Interviewer: The target is a PaaI family thioesterase from Comamonadaceae: MSASHSVPDSAALPGLSGPLPPFLQTVGMRNLVVADGQASIELDFDAAVHANGIGVAHGGVLCTLLDVVMGYAAYAWPANPGPIVTVNQNVQFINAMRGPVRVRGWVVNGGKSMVFCSAEVLDQADNSIAIGQGAFKKIALNRGGRFEINGVS

The starting design is a 64-residue minibinder: GIETVDHKGYEIIYDKDDDDSLMLIKKKNKNKFVIVNKSDVLKNAKNLKEFLDAAVKLAEELLK

The two are predicted to dock like this:
Amino acid sequence: MSASHSVPDSAALPGLSGPLPPFLQTVGMRNLVVADGQASIELDFDAAVHANGIGVAHGGVLCTLLDVVMGYAAYAWPANPGPIVTVNQNVQFINAMRGPVRVRGWVVNGGKSMVFCSAEVLDQADNSIAIGQGAFKKIALNRGGRFEINGVS
Amino acid sequence: GIETVDHKGYEIIYDKDDDDSLMLIKKKNKNKFVIVNKSDVLKNAKNLKEFLDAAVKLAEELLK
Repeated sequence: MSASHSVPDSAALPGLSGPLPPFLQTVGMRNLVVADGQASIELDFDAAVHANGIGVAHGGVLCTLLDVVMGYAAYAWPANPGPIVTVNQNVQFINAMRGPVRVRGWVVNGGKSMVFCSAEVLDQADNSIAIGQGAFKKIALNRGGRFEINGVS
Repeated sequence: GIETVDHKGYEIIYDKDDDDSLMLIKKKNKNKFVIVNKSDVLKNAKNLKEFLDAAVKLAEELLK
């Protein structure tokens, strides 16, 4: 039974100043934790959702995990908190993802307009699955706390 | 619909009508929060108070 009466353009998340992030749910990411320029998230491997043509997690899943944790780390950086957009990332794929992973990201440094982060994906035995580095640009919010992306092109 | 509730120092935002949705639990006056599955909170709650208490407990465990 579905009761979909909550289809709003105004489902803003206070503190995030934007829509609920449905992509986390779509990918199956869980237990997002964000604090003090750091973020972590978990993903259980589901071959029906995540697998590529040879049966391991698609590289895009790893790229997504790294982007999400770095982006939230940048969002929650105490020296300059607030919304961001991804400018770029670099990813090193080290081992195939065949099972559950833990992911963490953290701010390395930044300034008024840019924040630079690192991240890693680890399996249950703490083996490195992927590592990443990314740059994020601070953006302005519109009035009322709604999320708005400026200057992205 | 979306509910926003202040409970024990947290702002809790959830969809009261969708048990399969995500929910946000933000520590007030801090830039600290978690996003979890509503179902993970519901499994230990029999009423609204227990649900809100479970949400805060989960957030405290994760933010530790």

No experiment stands behind the structures or binding outcomes here; all are predictions.

The first step mutates the binder with Leu24Ala. If I'm deciding whether to order it, does it bind better or worse than the starting design?

Designer: Far worse; predicted binding drops sharply. Neither side chain touches the target steadily, so the cause may be indirect. The binder shifts, gaining contacts with target Asp36 but losing those with target Gln25 and Pro21. The start remains the working design.

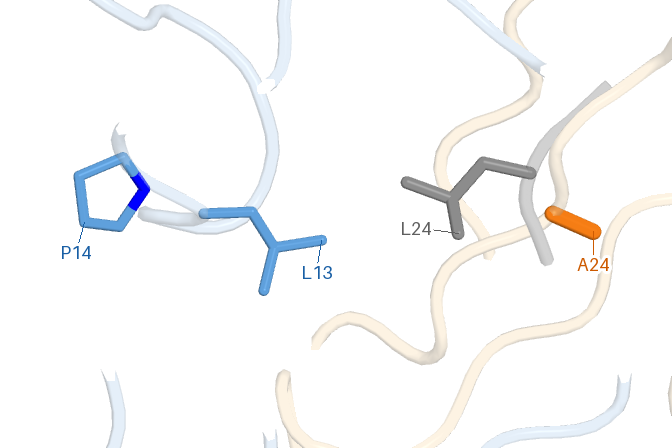
Leu24Ala near target Leu13 and Pro14, with the old side chain gray, the new one orange and target residues blue. Each close-up shows one of several predicted models, with close polar atoms joined by dashes; the discussion ignores those that don't recur across predictions.

Interviewer: Are Tyr14Phe, Lys30Thr and Glu50Gln together harmful or helpful?

Designer: Helpful, according to the prediction, and all three enter the working design. None of these positions has a steady target contact before or after, and binder Asn31 loses its packing against target Ala76. The contacts leave the gain unexplained, and no single mutation can take the credit.

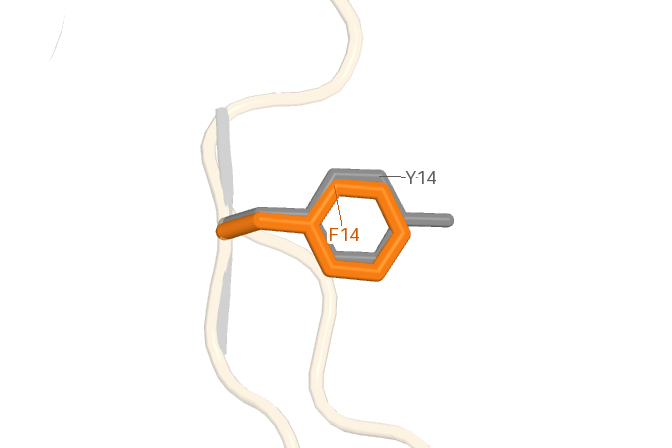
Tyr14Phe, with no target residue close enough to be drawn.

Interviewer: Hypothetically, would Leu22Phe, Phe33Tyr and Asn37Tyr make binding worse or better?

Designer: Worse, as modelled, so they're dropped. The pose shifts, and binder position 22 moves from target Gln25 to Leu20. The new Tyr37 rests against target Gln25 and Arg30 and hydrogen-bonds to Met29's backbone. But binder position 33 leaves target Tyr72 and Tyr75, picking up Leu13. Losing that aromatic packing may outweigh the additions.

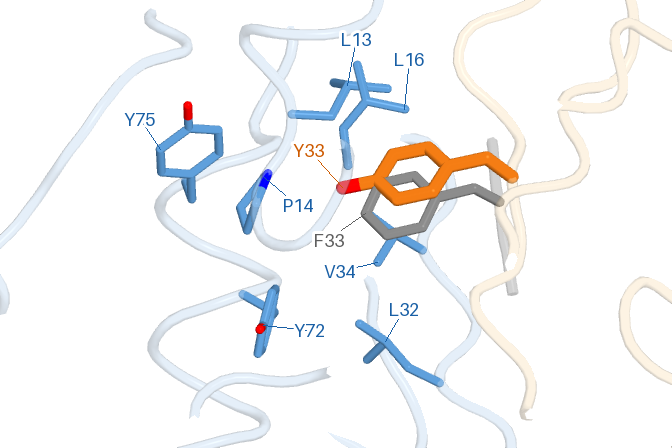
Phe33Tyr with target residues including Leu13, Val34, Tyr72 and Tyr75.

Interviewer: Would a Val34Ile variant bind better or worse than the working design?

Designer: Worse; computed binding falls, and valine stays. Both side chains lie against target Val33 from the binder's fourth strand, so the contacts show no cause. Perhaps the site is too snug for an extra carbon.

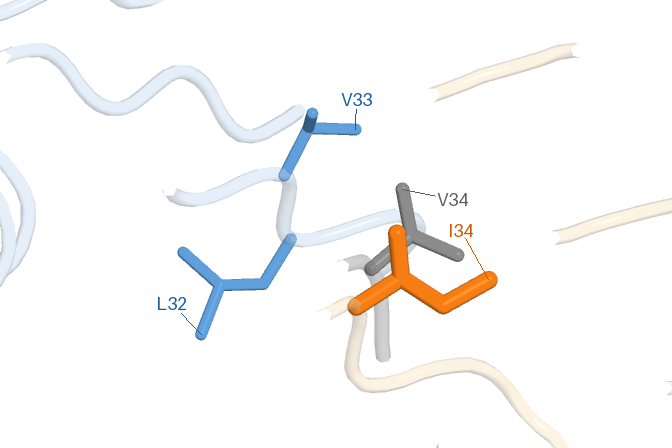
Val34Ile beside target Leu32 and Val33.

Interviewer: Do Phe33Ile, Val34Phe and Val36His hurt or help?

Designer: They're predicted to hurt badly, with no reliable placement for the binder, and aren't kept. Binder Phe33 had been hydrogen-bonded, backbone to backbone, to target Val34, while binder Val34 met target Val33 and binder Val36 grazed target Asn31. Reshaping so much of this strand may spoil its pairing with the target's strand.

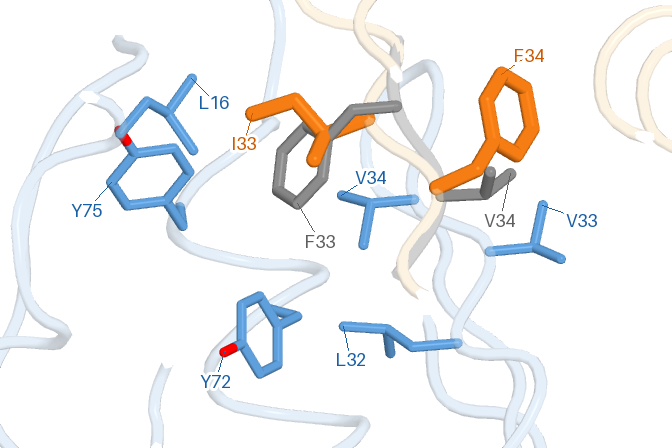
Phe33Ile and Val34Phe laid onto the earlier pose, near target Val33, Val34, Tyr72 and Tyr75.

Interviewer: Suppose we make Leu22Met and Lys32His. Worse or better?

Designer: Neither; predicted binding is about the same, and the working design stands. In a shifted pose, binder Met22 keeps target Gln25 and adds target Leu24. Binder His32 still leans on target Ala35, but replaces the salt bridge to Asp36 with packing and a hydrogen bond. Both mutations may be tolerated, or they may offset each other.

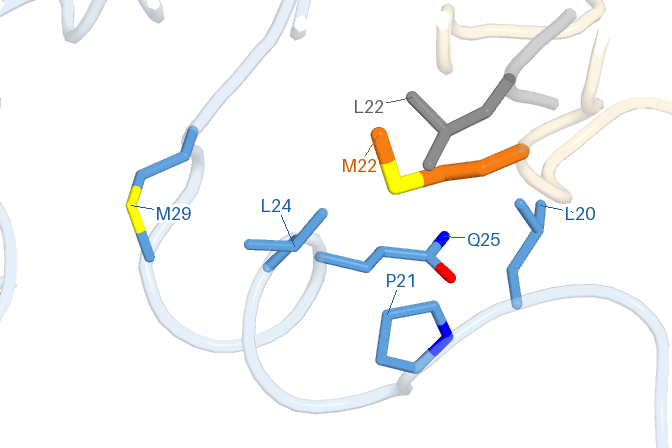
Leu22Met near target Leu20, Pro21, Leu24, Gln25 and Met29.

Interviewer: Would I be ordering a stronger or weaker binder with Val34Tyr?

Designer: A far weaker one, by prediction, so it's set aside. Valine sat against target Val33; with tyrosine, no dependable bound arrangement emerges. Alongside the isoleucine result, this suggests little room for a larger side chain.

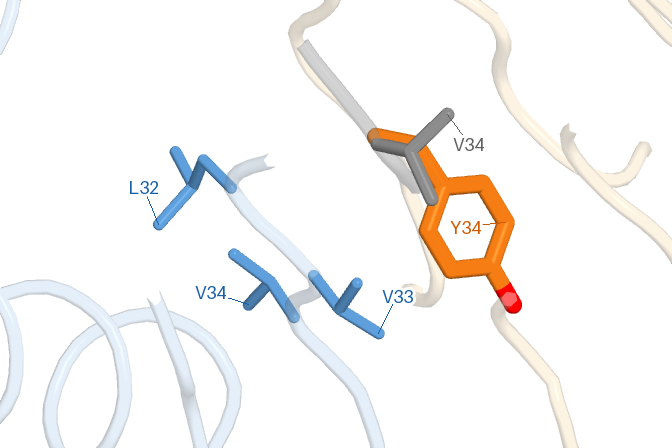
Val34Tyr laid onto the earlier pose, beside target Leu32, Val33 and Val34.

Interviewer: Is Asn31Phe with Ile35Ala harmful or helpful?

Designer: Very harmful, the prediction says, and neither is kept. Binder position 31 expands its reach from target Pro81 to Pro14, Tyr75 and Ala76 as well. But binder Ala35 loses isoleucine's hold on target Pro21 and Leu24, though it retains Leu32 and finds Leu20. The pose moves, and binder Asp20 loses its backbone hydrogen bond to target Gln25. Alanine may underfill the hydrophobic patch, though phenylalanine could share the blame.

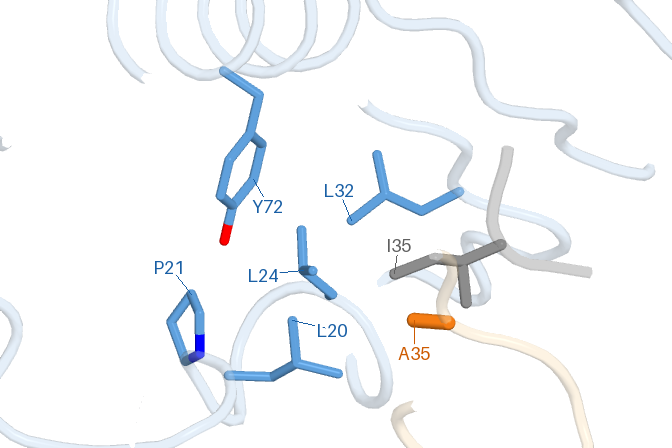
Ile35Ala among target Leu20, Pro21, Leu24, Leu32 and Tyr72.

Interviewer: What if we make Leu24Lys: worse or better?

Designer: Better, as computed, and it joins the working design. By now, leucine on the binder's third strand touches target Leu16 and Leu20; lysine lies against Pro19 instead. Its long chain may suit the edge of this target loop, offering carbons for packing while its charge stays in water. Alanine lacks that reach.

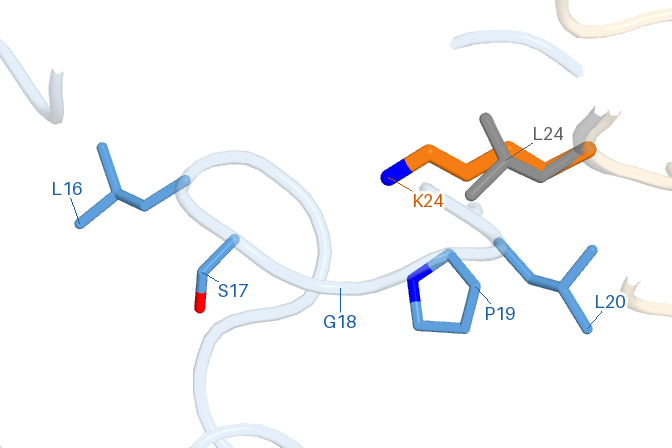
Leu24Lys beside the target loop from Leu16 to Leu20, including Pro19.

Interviewer: How would a variant with Ile13Tyr and Leu63Tyr compare with the working design?

Designer: Its predicted binding is worse, so both are dropped. In the binder's second helix, Tyr63 settles on target Val33, which leucine only brushed, and neighboring Leu62 gains target Asn31. However, binder position 13 loses target Pro19. That loss could matter, but the two effects can't be separated.

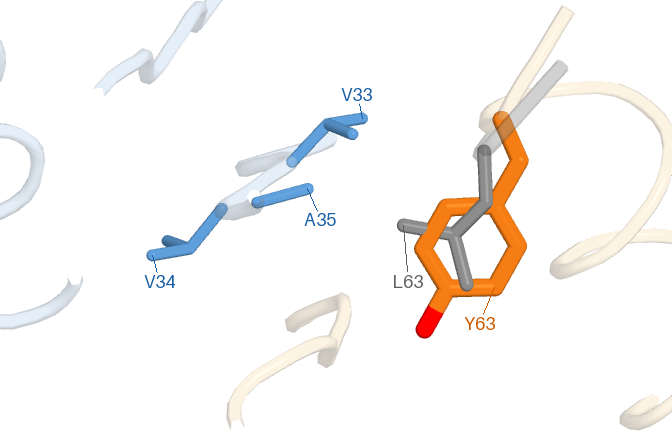
Leu63Tyr near target Val33, Val34 and Ala35.

Interviewer: Does Phe33Ile on its own harm or help?

Designer: It does great harm to modelled binding, and phenylalanine stays. The backbone hydrogen bond to target Val34 survives, but the side chain leaves target Val34, Tyr72 and Tyr75 for Leu16. The binder shifts, and its Lys24 slips off target Pro19. A shorter, branched side chain apparently can't replace a flat ring against those tyrosines.

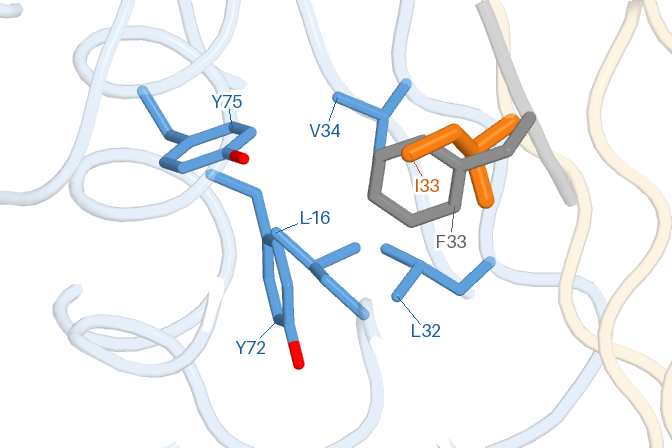
Phe33Ile with target Leu16, Leu32, Val34, Tyr72 and Tyr75.

Interviewer: Hypothetically, would Ser21Tyr, Asn31Gly and Leu62Lys weaken or strengthen binding?

Designer: Weaken it, by prediction, so none carries forward. Binder Tyr21 rests on target Gln25, which serine only skimmed. Binder Gly31, like asparagine, hardly meets the target, and binder Lys62 keeps target Val33. The pose shifts without an obvious culprit; glycine may loosen its loop, or a charge may sit poorly beside valine.

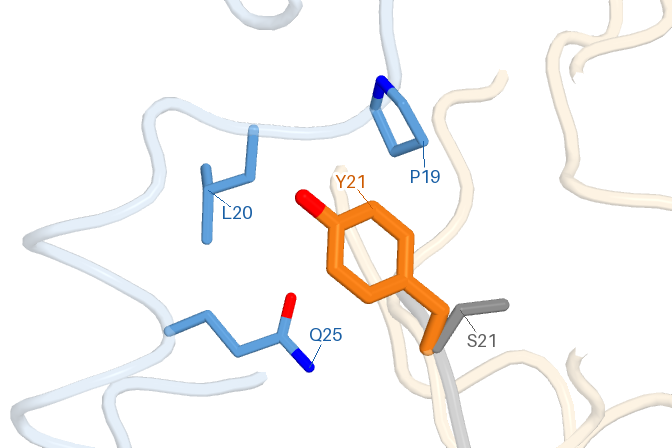
Ser21Tyr near target Pro19, Leu20 and Gln25.

Interviewer: If I order Lys32Arg with Leu62Met, should I expect better or worse binding?

Designer: Better; predicted binding improves, and both enter the working design. Binder Arg32 preserves the packing on target Ala35 and the salt bridge to Asp36. Binder Met62 keeps target Val33 and also reaches target Asn31. Arginine's broad charged group suits a carboxylate, and methionine can bend to fit a surface, so either could be responsible.

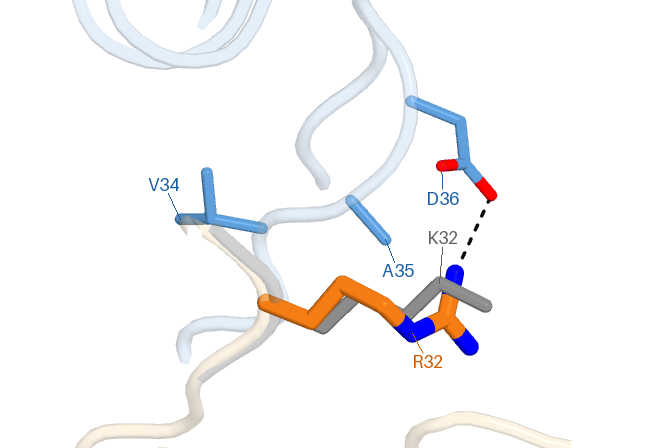
Lys32Arg beside target Val34, Ala35 and Asp36.

Interviewer: Is Phe33Met harmful or helpful?

Designer: Harmful, going by the prediction, so it's left out. Methionine retains the backbone hydrogen bond and the packing on target Val34 and Tyr72, but misses Tyr75. Binder Ile35 also loses target Leu24. A flexible chain seems to cover only part of what the ring covers.

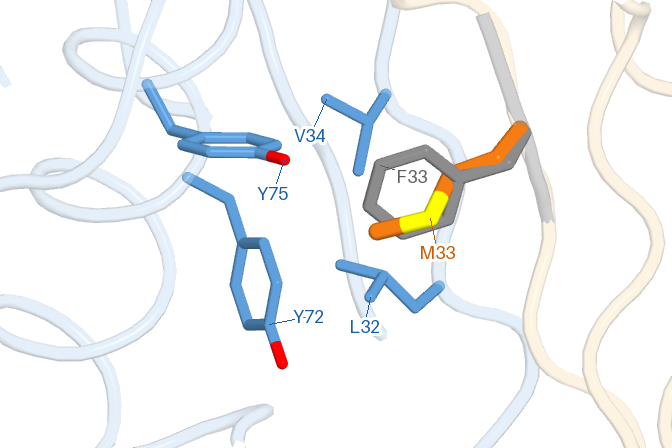
Phe33Met with target Leu32, Val34, Tyr72 and Tyr75.

Interviewer: Say we make Arg32Phe and Val34Ile. Would that be worse or better?

Designer: Worse, as modelled, and the working design holds. Binder Phe32 touches target Ala35 and Asp36 but cannot form the salt bridge. Binder Ile34 still meets target Val33, while binder Asp20 loses its bond to target Gln25. Val34Ile was already unfavorable alone, so the missing charge needn't be the cause.

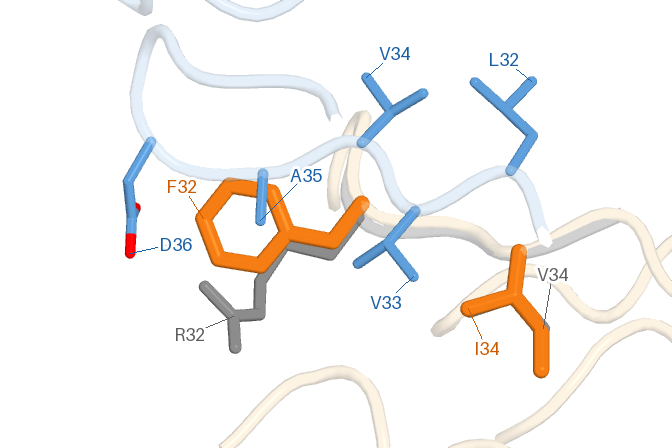
Arg32Phe and Val34Ile along target Leu32 to Asp36.

Interviewer: Does a variant with Ile2Val and Leu22Glu bind better or worse than the working design?

Designer: Worse; computed binding declines, and both are discarded. Binder position 2 has no lasting target contact either way. Binder Glu22 keeps target Gln25 but trades target Leu24 for Leu20. Binder Ile35 moves from target Pro21 and Leu24 to Pro19 and Leu20, and binder Asp20's hydrogen bond disappears. A carboxylate may be unwelcome on this largely nonpolar patch.

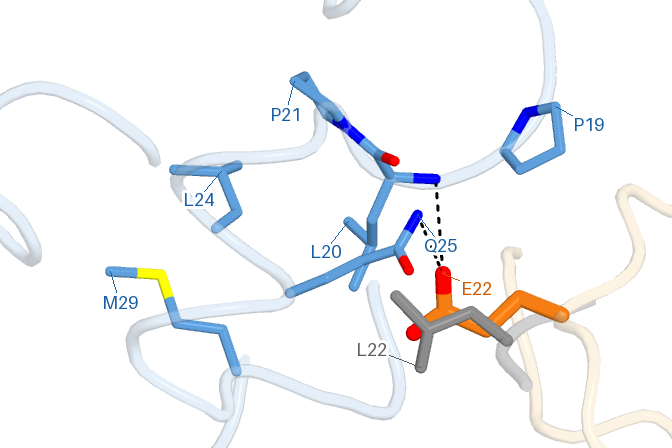
Leu22Glu near target Leu20, Pro21, Leu24 and Gln25.

Interviewer: Are Asp40Glu, Met62Gln and Leu63Phe a help or a hindrance?

Designer: A major hindrance to predicted binding, so they aren't kept. Binder position 40 loses its faint contact with target Asn31, and binder Gln62 loses that residue too, keeping Val33. Binder Phe63 presses more closely than leucine on target Val33 and Ala35. Meanwhile, the binder's Ile35 leaves target Pro21 and Leu24, and its Asp20 releases Gln25. Added bulk or polarity on the helix may unsettle the strand's fit.

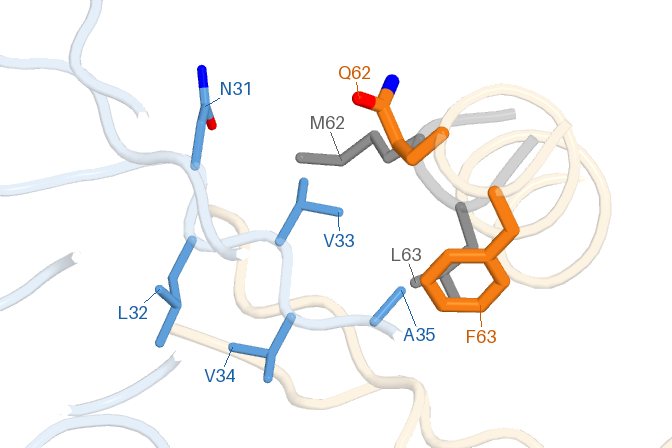
Leu63Phe and Met62Gln along target Asn31 to Ala35.

Interviewer: Would Lys24Gln, Ile35Tyr and Leu63Val make things worse or better?

Designer: Far worse, by prediction, with no trustworthy pose, and they're dropped. Binder Lys24 and Leu63 were making only glancing contacts, whereas binder Ile35 nestled among target Pro21, Leu24 and Leu32, with backbone hydrogen bonds to target Asn31 and Leu32. That makes the bulky tyrosine a likely suspect, though it isn't isolated.

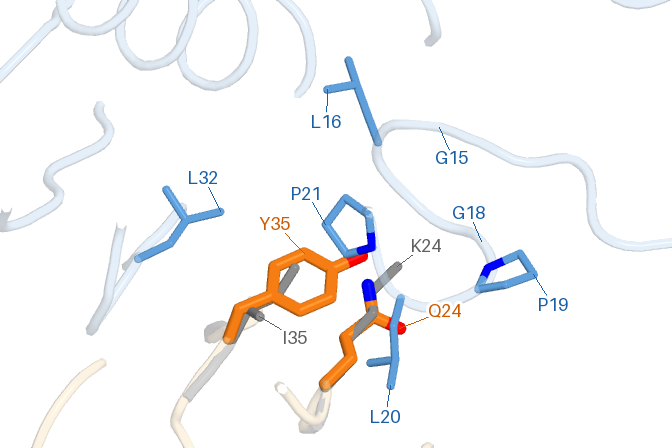
Ile35Tyr and Lys24Gln laid onto the earlier pose, near target Pro19, Leu20, Pro21 and Leu32.

Interviewer: And if I order Ile13Met, Asp20Trp and Ile35Trp, is binding better or worse?

Designer: Far worse; predicted binding falls steeply, so the working design stays. The pose shifts, and binder Met13 loses target Pro19. Binder Trp20 touches target Pro22 in place of hydrogen-bonding to Gln25. Binder Trp35 keeps the backbone bonds and most of the packing, but loses target Leu24. The larger rings apparently don't compensate for what is lost.

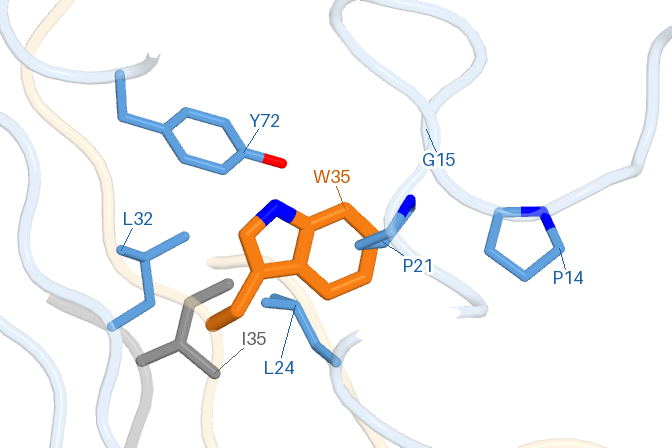
Ile35Trp among target residues including Pro21, Leu24, Leu32 and Tyr72.

Interviewer: Which design comes out best overall?

Designer: The one carrying Tyr14Phe, Lys30Thr, Glu50Gln, Leu24Lys, Lys32Arg and Leu62Met. It is predicted to bind far better than the start, with a confidently modelled interface. Its sequence is: GIETVDHKGYEIIFDKDDDDSLMKIKKKNTNRFVIVNKSDVLKNAKNLKQFLDAAVKLAEEMLK

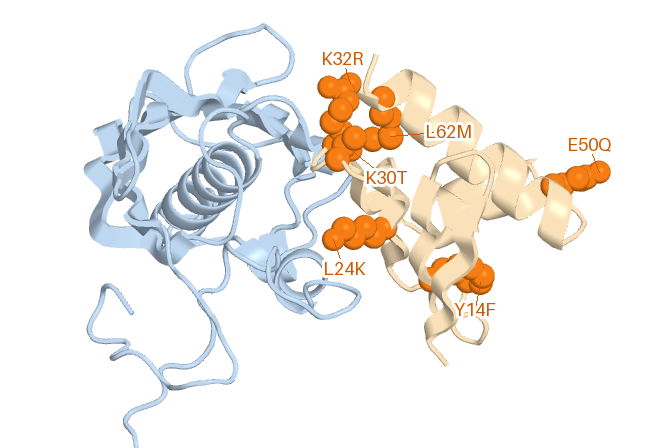
The final complex, with the target pale blue, the binder pale orange and side chains that differ from the start as orange spheres.

Interviewer: So what does this target want from a binder?

Designer: The predictions favor a binder strand that pairs its backbone with target Asn31, Leu32 and Val34 and carries closely fitting hydrophobic side chains. Binder position 33 prefers phenylalanine against target Tyr72 and Tyr75, and position 34 a compact valine against target Val33. Binder position 35 does best with isoleucine among target Pro21, Leu24 and Leu32, although its alternatives appear only in combinations.

Around that strand, the favored design has Arg32 facing target Asp36 and Met62 over target Asn31 and Val33. Its Ile13 and Lys24 lie by target Pro19, its Leu22 rests on target Leu24 and Gln25, and its Asp20 makes a backbone hydrogen bond to that glutamine.

The predictions argue against losing the ring at binder position 33, enlarging 34 or trimming 24 to alanine. Less certainly, they discourage alanine or aromatics at 35, glutamate at 22 and aromatics at 63. New contacts from bulky side chains are a poor bargain when the existing hydrophobic fit is lost.